# Reading a minibinder's interface with an ArsR regulator, swap by swap

The starting design is an 84-residue helical minibinder, and the model cannot settle on where it sits against its target, a DNA-binding transcriptional regulator of the ArsR family from Bacillales. All the structures and binding outcomes here come from computation, and none from measurement.

The target: MNAATFSALAEPNRMNIIELLRDFGALTVGEISNKLDLRMPQSSKHLHVLAKVGLVSVKADANRRIYSIRQESFVEMDKWLESFIRDKEEQFDRFENLLMKKQAIEKSDHDEPR

The starting design: SDAALLEVLLGNEDFNEAAAAIVEAAEAGDQEKAKELHEAYVEKNGYSEAIVEEAEVLYTILPDYIGEGLSYEQFVKDVVADDN

Each trial makes one or more swaps in the running best, initially the starting design, and is compared with it.

## 1. What do swaps in three different helices do?

The binder takes D to L at position 2, A to V at position 26 and Q to H at position 31, in helices 1, 2 and 3. With no settled pose, the old residues have no contacts to assign.

The new design is predicted to bind far better and becomes the running best, with all three swaps carried forward. H31 rests against the target's A60, N63 and R65 and hydrogen-bonds to the backbone of its A62. L2 only grazes the target's K45, and V26 its N63. Histidine's flat, polar ring plausibly suits this loop and its flanking strands, but the credit belongs to the swaps as a group.

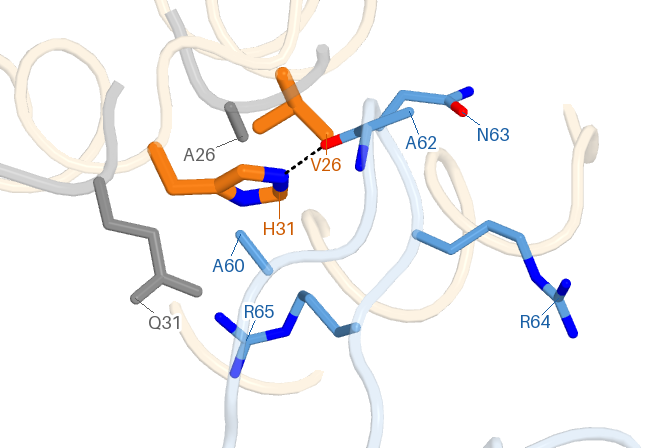
Q to H at position 31 and A to V at position 26 near the target's A60, A62, N63 and R65, with the old binder laid onto the new pose, old side chains gray, new ones orange and target residues blue. Here and below, any dashes link polar atoms that lie close in one sampled model; the text goes by what most predictions agree on, which may be fewer bonds.

## 2. Can helix 1 take another charge?

The swap is L to E at position 10, where the leucine has no consistent contact with the target.

Binding is predicted to be worse. The glutamate finds no steady partner either. Elsewhere, the binder's D82 gains a salt bridge to the target's K45, while its E68 stops leaning on the target's G30. These shifts offer no clear explanation, though the leucine may support the binder's own fold.

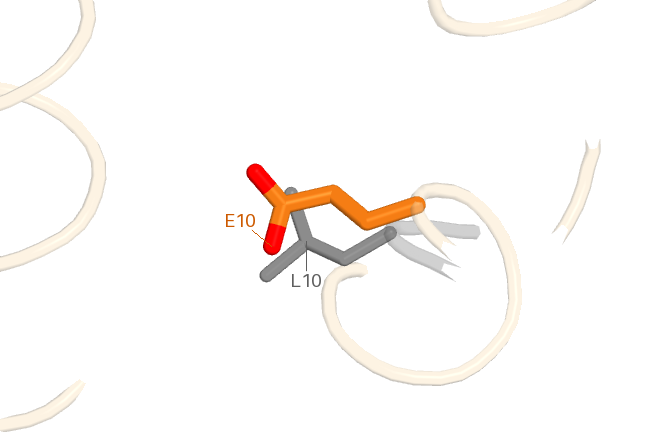
L to E at position 10, with no target residue close enough to be drawn.

## 3. What happens with valine at position 64?

This trial makes D to V at position 64, in helix 4. The aspartate lies against the target's V29 and Y67, hydrogen-bonds to S44 and Y67, and forms a salt bridge with R65.

The variant is predicted to bind far worse, and the model can no longer place it reliably. Valine's side chain has no charge and makes no hydrogen bonds, so it probably leaves those polar target groups unpartnered.

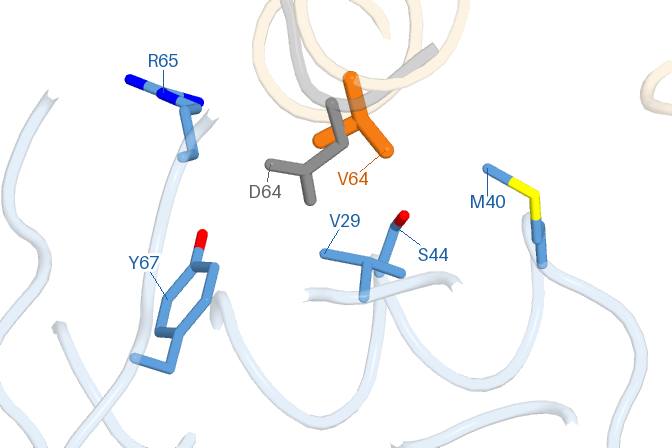
D to V at position 64, shown with the target's V29, S44, R65 and Y67.

## 4. How does alanine compare with proline in helix 4?

Next comes P to A at position 63. The proline presses against the target's R65.

This design is predicted to bind far better, so it becomes the running best and the alanine stays. It touches R65 just as the proline does. The binder's I61 now meets the target's P41 and its D82 meets R39, although its E68 eases off the target's G30. Proline cannot donate a backbone hydrogen bond and tends to bend helices, so alanine likely lets helix 4 seat more comfortably.

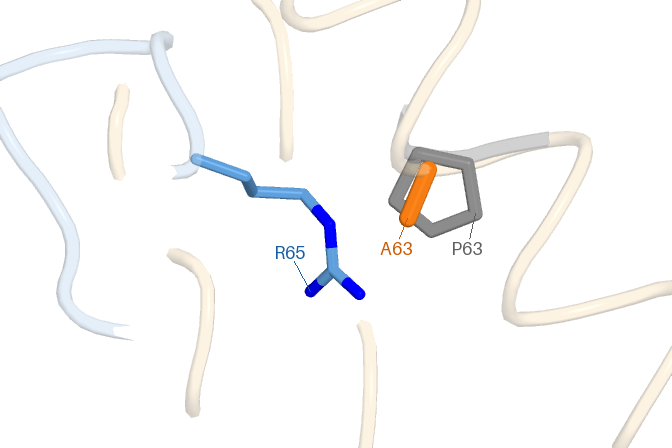
P to A at position 63, beside the target's R65.

## 5. What do glycine, asparagine and tryptophan do together?

The swaps are E to G at position 27, A to N at position 63 and Y to W at position 65. The binder's E27, in helix 2, brushes the target's N63. In helix 4, its A63 touches the target's R65 and its Y65 covers M40 and P41.

Together they are predicted to bind worse. Each new residue keeps the old partners, but the binder's H31 loses its hold on the target's N63 and R65. That may account for the drop, though no single swap can be blamed.

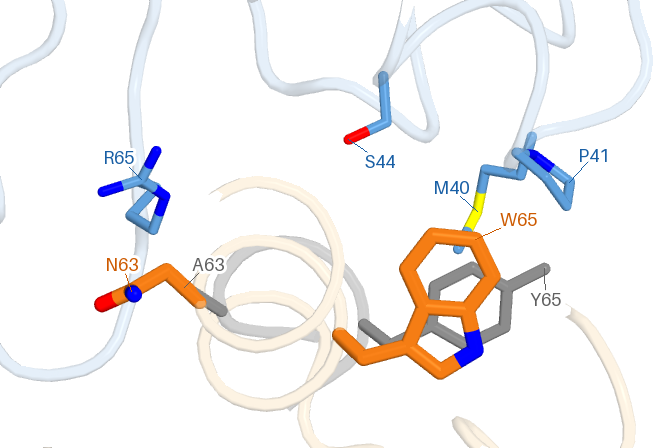
Y to W at position 65 and A to N at position 63, with the target's M40, P41, S44 and R65.

## 6. What does a large ring do at position 56?

Here the binder takes E to W at position 56, in helix 4. The glutamate only skims the target's H48 and K52.

Predicted binding is about the same, and the running best stands. The tryptophan makes only glancing contact with H48. This position seems to lie at the rim, where the extra surface finds little to cover.

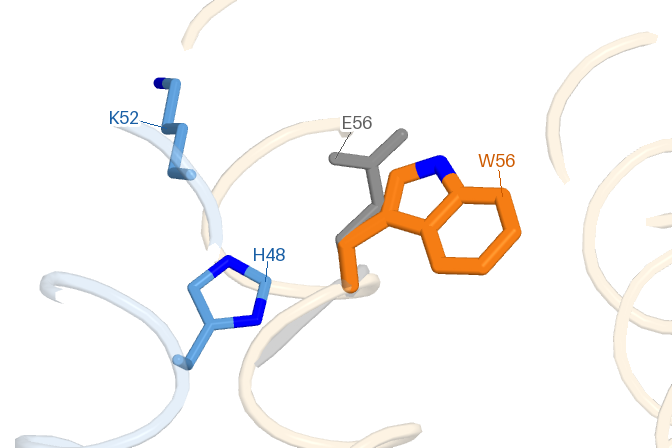
E to W at position 56, near the target's H48 and K52.

## 7. And the same ring at position 63?

The swap is A to W at position 63, where the alanine sits against the target's R65.

This time the design is predicted to bind far worse. Tryptophan still touches R65, but the binder's H31 loses both its contact with that arginine and its hydrogen bond to the backbone of the target's N63. The bulky ring probably crowds a spot that positions 31 and 63 share.

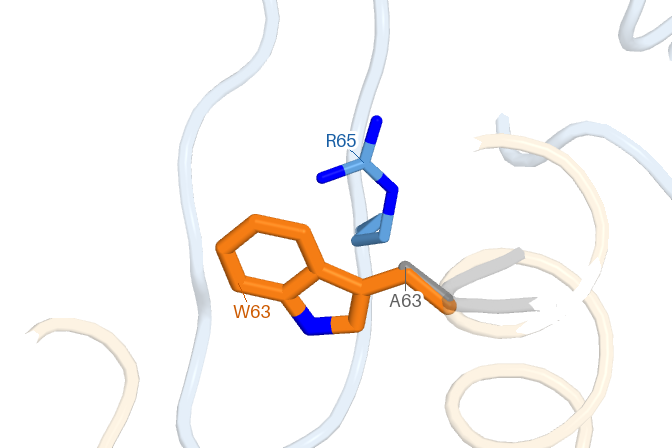
A to W at position 63, next to the target's R65.

## 8. How do three modest changes in size add up?

This trial combines V to A at position 26, A to V at position 63 and D to E at position 64. The binder's V26 grazes the target's N63, its A63 touches R65, and its D64 bonds with S44, R65 and Y67.

The combination is predicted to bind far worse. The glutamate keeps the aspartate's bonds, and the other new residues keep their partners. The binder's E56 even gains contact with the target's H48, and its N84 a backbone hydrogen bond to K45. However, the binder's H31 loosens from the target's N63 and R65, and its T60 no longer rests on H48. Added bulk at positions 63 and 64 may shift the helix, but the effects cannot be separated.

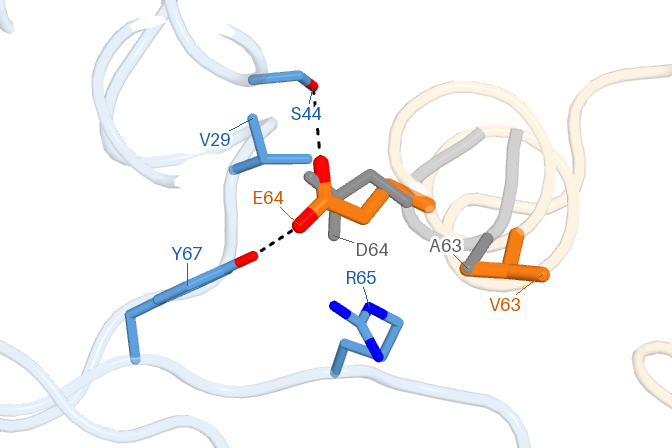
D to E at position 64 and A to V at position 63, with the target's V29, S44, R65 and Y67.

## 9. How does a branched side chain fare at position 56?

The swap is E to I at position 56, replacing the glutamate that skims the target's H48 and K52.

The prediction is for worse binding. Isoleucine hardly reaches H48, and the binder's T60 loses its packing and hydrogen bond with that histidine, while its E68 gains a hydrogen bond to the backbone of the target's V29. Tryptophan removes the same charge without penalty, so the disturbance at T60 is the likelier cause.

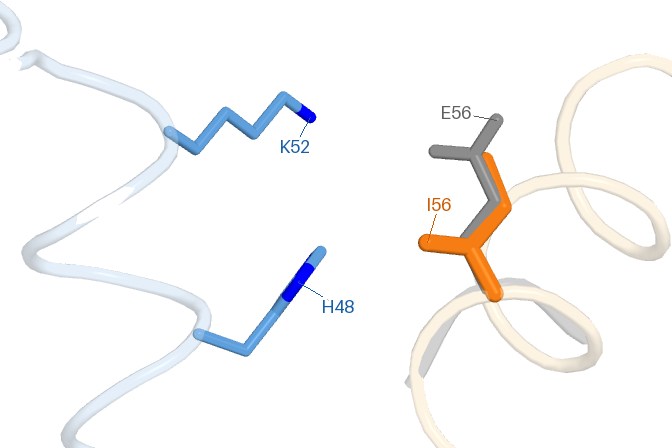
E to I at position 56, alongside the target's H48 and K52.

## 10. What if a glycine gains a long side chain?

The binder takes G to K at position 67, in helix 4. The glycine makes faint contact with the target's N63 and R64.

With lysine, it is predicted to bind far worse. The new residue lies along the target's R64 and R65 and hydrogen-bonds to the backbone of A62, while the binder's H31 loses its bonds to that loop. Lysine appears to displace the histidine, and it also brings a positive charge close to the arginines.

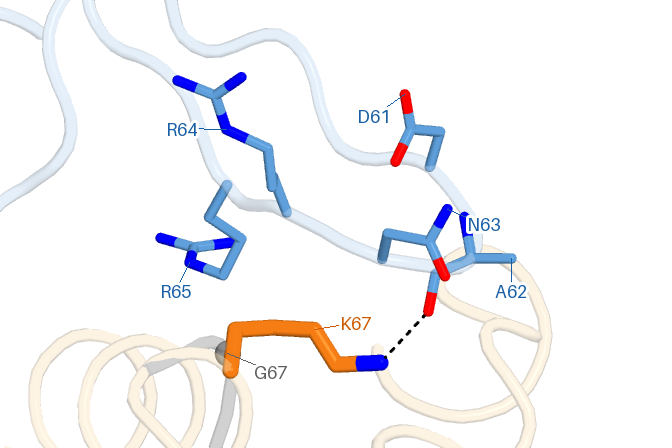
G to K at position 67, with the target's A62, N63, R64 and R65.

## 11. What does reversing the charge at position 68 do?

This trial makes E to K at position 68, in helix 4. The glutamate hydrogen-bonds to the target's T28 and the backbone of G30, and nestles against V29 and M40.

The reversal is predicted to bind far worse. Lysine touches G30 and M40 but makes neither hydrogen bond, and the binder's D82 slips off the target's R39. V29 and G30 begin a helix, where exposed backbone NH groups typically welcome a carboxylate, so a positive charge is likely a poor match.

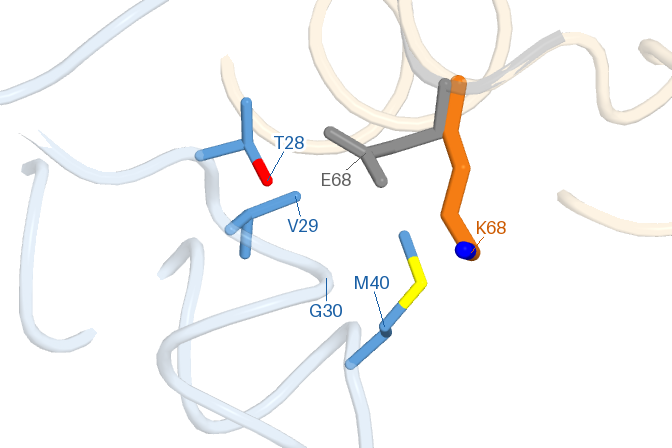
E to K at position 68, with the target's T28, V29, G30 and M40.

## 12. What about three conservative swaps in helix 4?

They are D to N at position 64, G to A at position 67 and E to D at position 68. The binder's D64 bonds with the target's S44, R65 and Y67, its G67 brushes N63 and R64, and its E68 engages T28, V29, G30 and M40.

This design is predicted to bind far worse. Asparagine keeps hydrogen bonds but gives up the salt bridge, alanine presses on the target's R64 and R65, and the shorter aspartate retains only G30 and M40. The binder's H31 loses its loop bonds, while its V26 reaches the target's A51 and K52 and its E27 pairs with R65. The binder seems to shift, perhaps through lost charge or crowding, though neither is isolated.

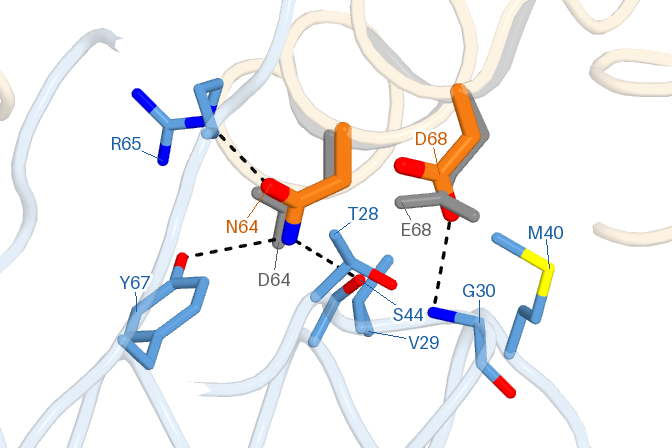
D to N at position 64 and E to D at position 68, with the target's T28, G30, S44, R65 and Y67.

## 13. How does a more hydrophobic face perform?

The swaps are H to L at position 31, A to W at position 63 and D to W at position 78. The binder's H31 holds the target's loop around A62 and N63, its A63 touches R65, and its D78, in helix 5, meets P41.

Predicted binding is far worse, and no dependable pose emerges. Tryptophan at position 63 is already costly alone, so this says little about the other swaps, although leucine cannot make histidine's side-chain hydrogen bonds.

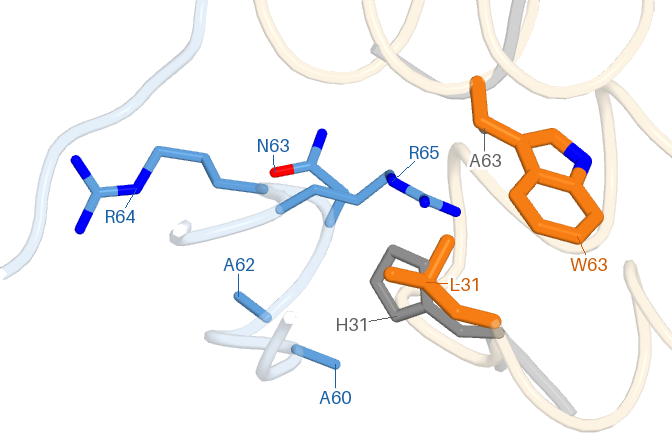
H to L at position 31 and A to W at position 63, with the target's A60, A62, N63 and R65.

## 14. How does serine compare with aspartate at position 64?

The swap is D to S at position 64, replacing the residue that touches the target's V29 and links S44, R65 and Y67.

The serine variant is predicted to bind far worse. It keeps V29 and the hydrogen bond to S44 but loses R65 and Y67. The binder's H31 also leaves the target's R65 and its E68 leaves V29, while its E27 gains a backbone hydrogen bond to N63. Polarity alone seems insufficient without aspartate's charge and reach.

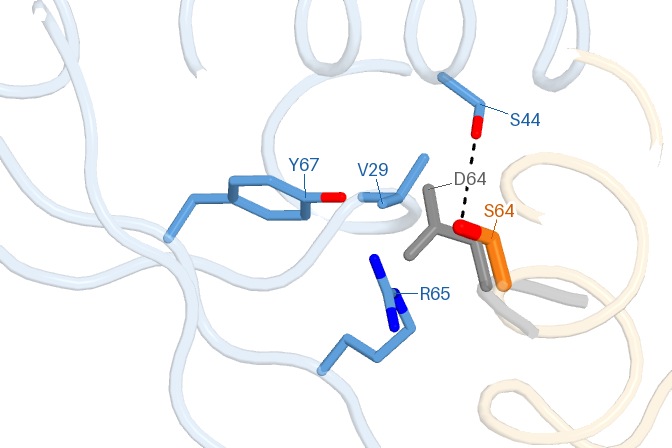
D to S at position 64, among the target's V29, S44, R65 and Y67.

## 15. What comes of one larger and two smaller side chains?

The binder takes A to T at position 63, E to D at position 68 and V to A at position 79. Its A63 touches the target's R65, its E68 engages T28, V29, G30 and M40, and its V79, in helix 5, grazes P41.

The result is predicted to bind about equally well, so the swaps are not kept. Threonine adds a hydrogen bond to R65, aspartate holds G30 and M40 but drops T28 and V29, and alanine still grazes P41. The binder's D82 gains a salt bridge to the target's K45. Gains and losses may cancel, or each swap may be mild.

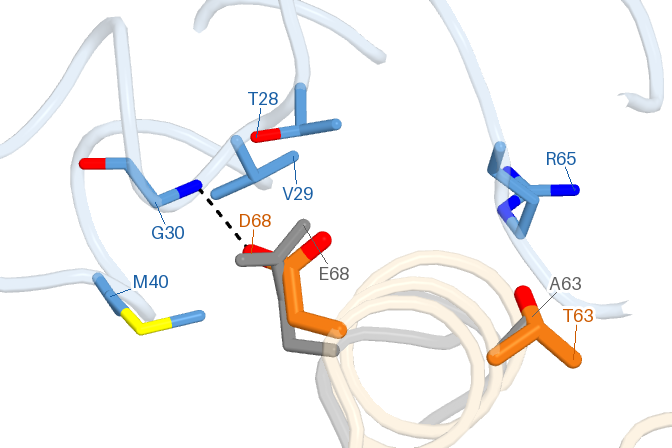
E to D at position 68 and A to T at position 63, with the target's T28, V29, G30, M40 and R65.

## 16. What does an aromatic ring do at position 64?

This trial makes D to F at position 64, where the aspartate lies against the target's V29 and bonds with S44, R65 and Y67.

Binding is predicted to be far worse, and the binder's placement becomes uncertain. Phenylalanine adds bulk and supplies none of those bonds. The site appears to need a compact acid.

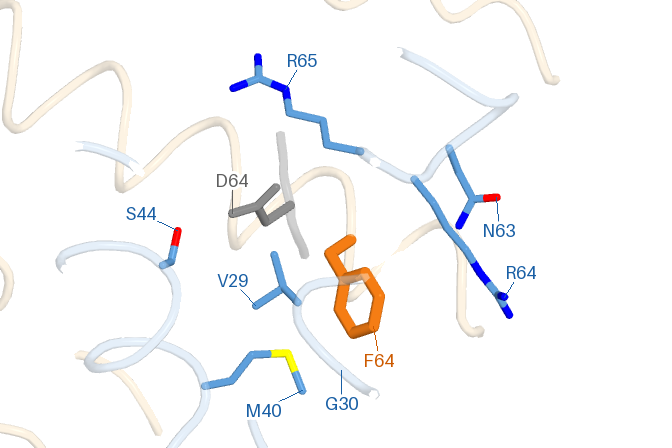
D to F at position 64, shown with the target's V29, M40, S44, R65 and Y67.

## 17. Does one methylene group matter at position 61?

The swap is I to V at position 61, in helix 4. The isoleucine sits against the target's P41 and S44.

There is little change in predicted binding, and the running best stays. Valine keeps both partners, though the binder's D82 loses its packing against the target's R39. Either branched hydrophobic residue seems to cover this patch.

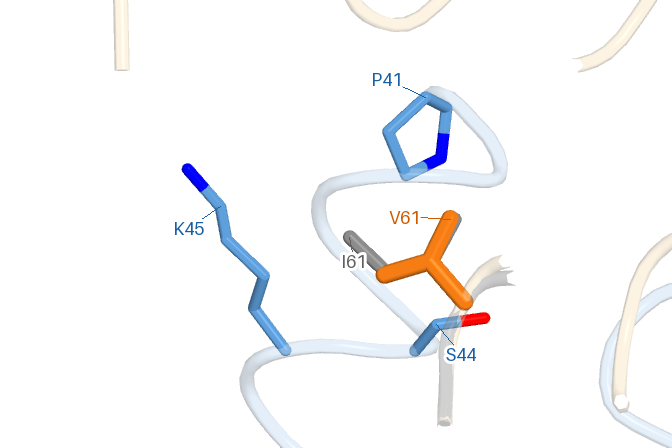
I to V at position 61, by the target's P41, S44 and K45.

## 18. What if an acid moves along helix 4?

The swaps are Y to D at position 65 and E to V at position 68, plus V to M at position 26. The binder's Y65 covers the target's M40 and P41, its E68 bonds to T28 and G30, and its V26 brushes N63.

The design is predicted to bind far worse, with no reliable position on the target. Aspartate likely suits the nonpolar M40 and P41 poorly, and valine cannot make the glutamate's hydrogen bonds, but each swap's share is unknown.

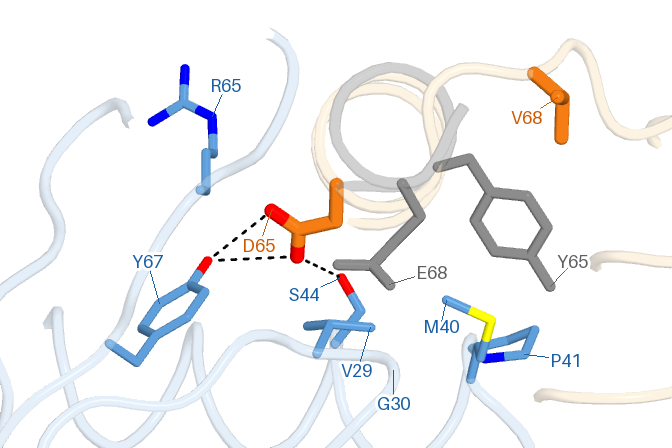
Y to D at position 65 and E to V at position 68, with the target's V29, G30, M40 and P41.

## 19. How does arginine fare at position 66?

Here the swap is I to R at position 66, in helix 4. The isoleucine has only slight contact with the target's N63.

The arginine variant is predicted to bind far worse. Its own contact with N63 is just as slight, yet the binder's H31 loses the target's A60 and its bonds to the backbone of A62 and N63. The isoleucine may brace the binder's helices and so position H31 indirectly.

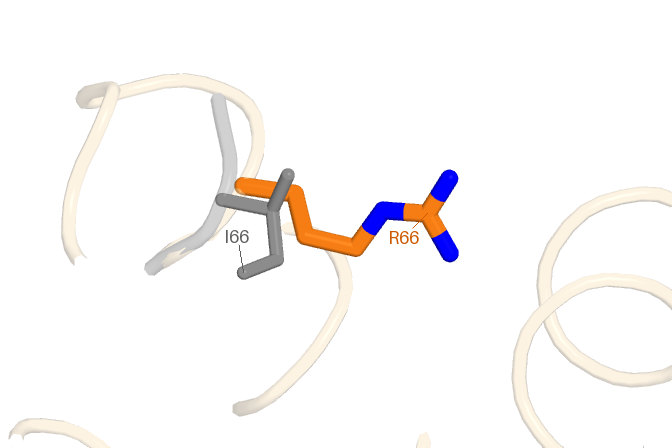
I to R at position 66, with no target residue near enough to be drawn.

## What this target wants from a binder

The overall best is the design from trial 4, which has a confidently modelled interface and is predicted to bind far better than the start. It carries D to L at position 2, A to V at position 26, Q to H at position 31 and P to A at position 63.

Its sequence: SLAALLEVLLGNEDFNEAAAAIVEAVEAGDHEKAKELHEAYVEKNGYSEAIVEEAEVLYTILADYIGEGLSYEQFVKDVVADDN

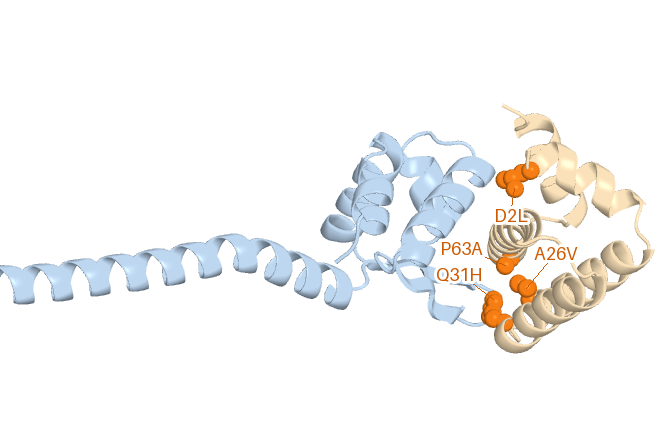
The whole final complex, with the target pale blue, the binder pale orange and side chains that differ from the start as orange spheres.

The predictions favor an interface built on the binder's helix 4. Position 64 needs aspartate to link the target's S44, R65 and Y67, and every design replacing it fares far worse. Position 68 favors an acid facing the backbone of the target's G30: glutamate, or aspartate in one combination. Position 63 does well with alanine, and tolerates threonine in that same combination.

Nonpolar contact comes from the binder's Y65 on the target's M40 and P41, and from isoleucine or valine at position 61. From helix 3, the binder's H31 holds the backbone of the target's A62 and N63, a grip that loosens in many of the poorer designs. The binder's V57, T60, L70, D78 and D82 complete the interface around the target's R39, M40, P41, K45 and H48, though none is tested alone.

The predictions argue against proline or tryptophan at binder position 63, lysine at 67 or 68, and isoleucine at 56. They also favor leaving the binder's L10 and I66 uncharged, since a residue with little or no target contact can still matter to predicted binding.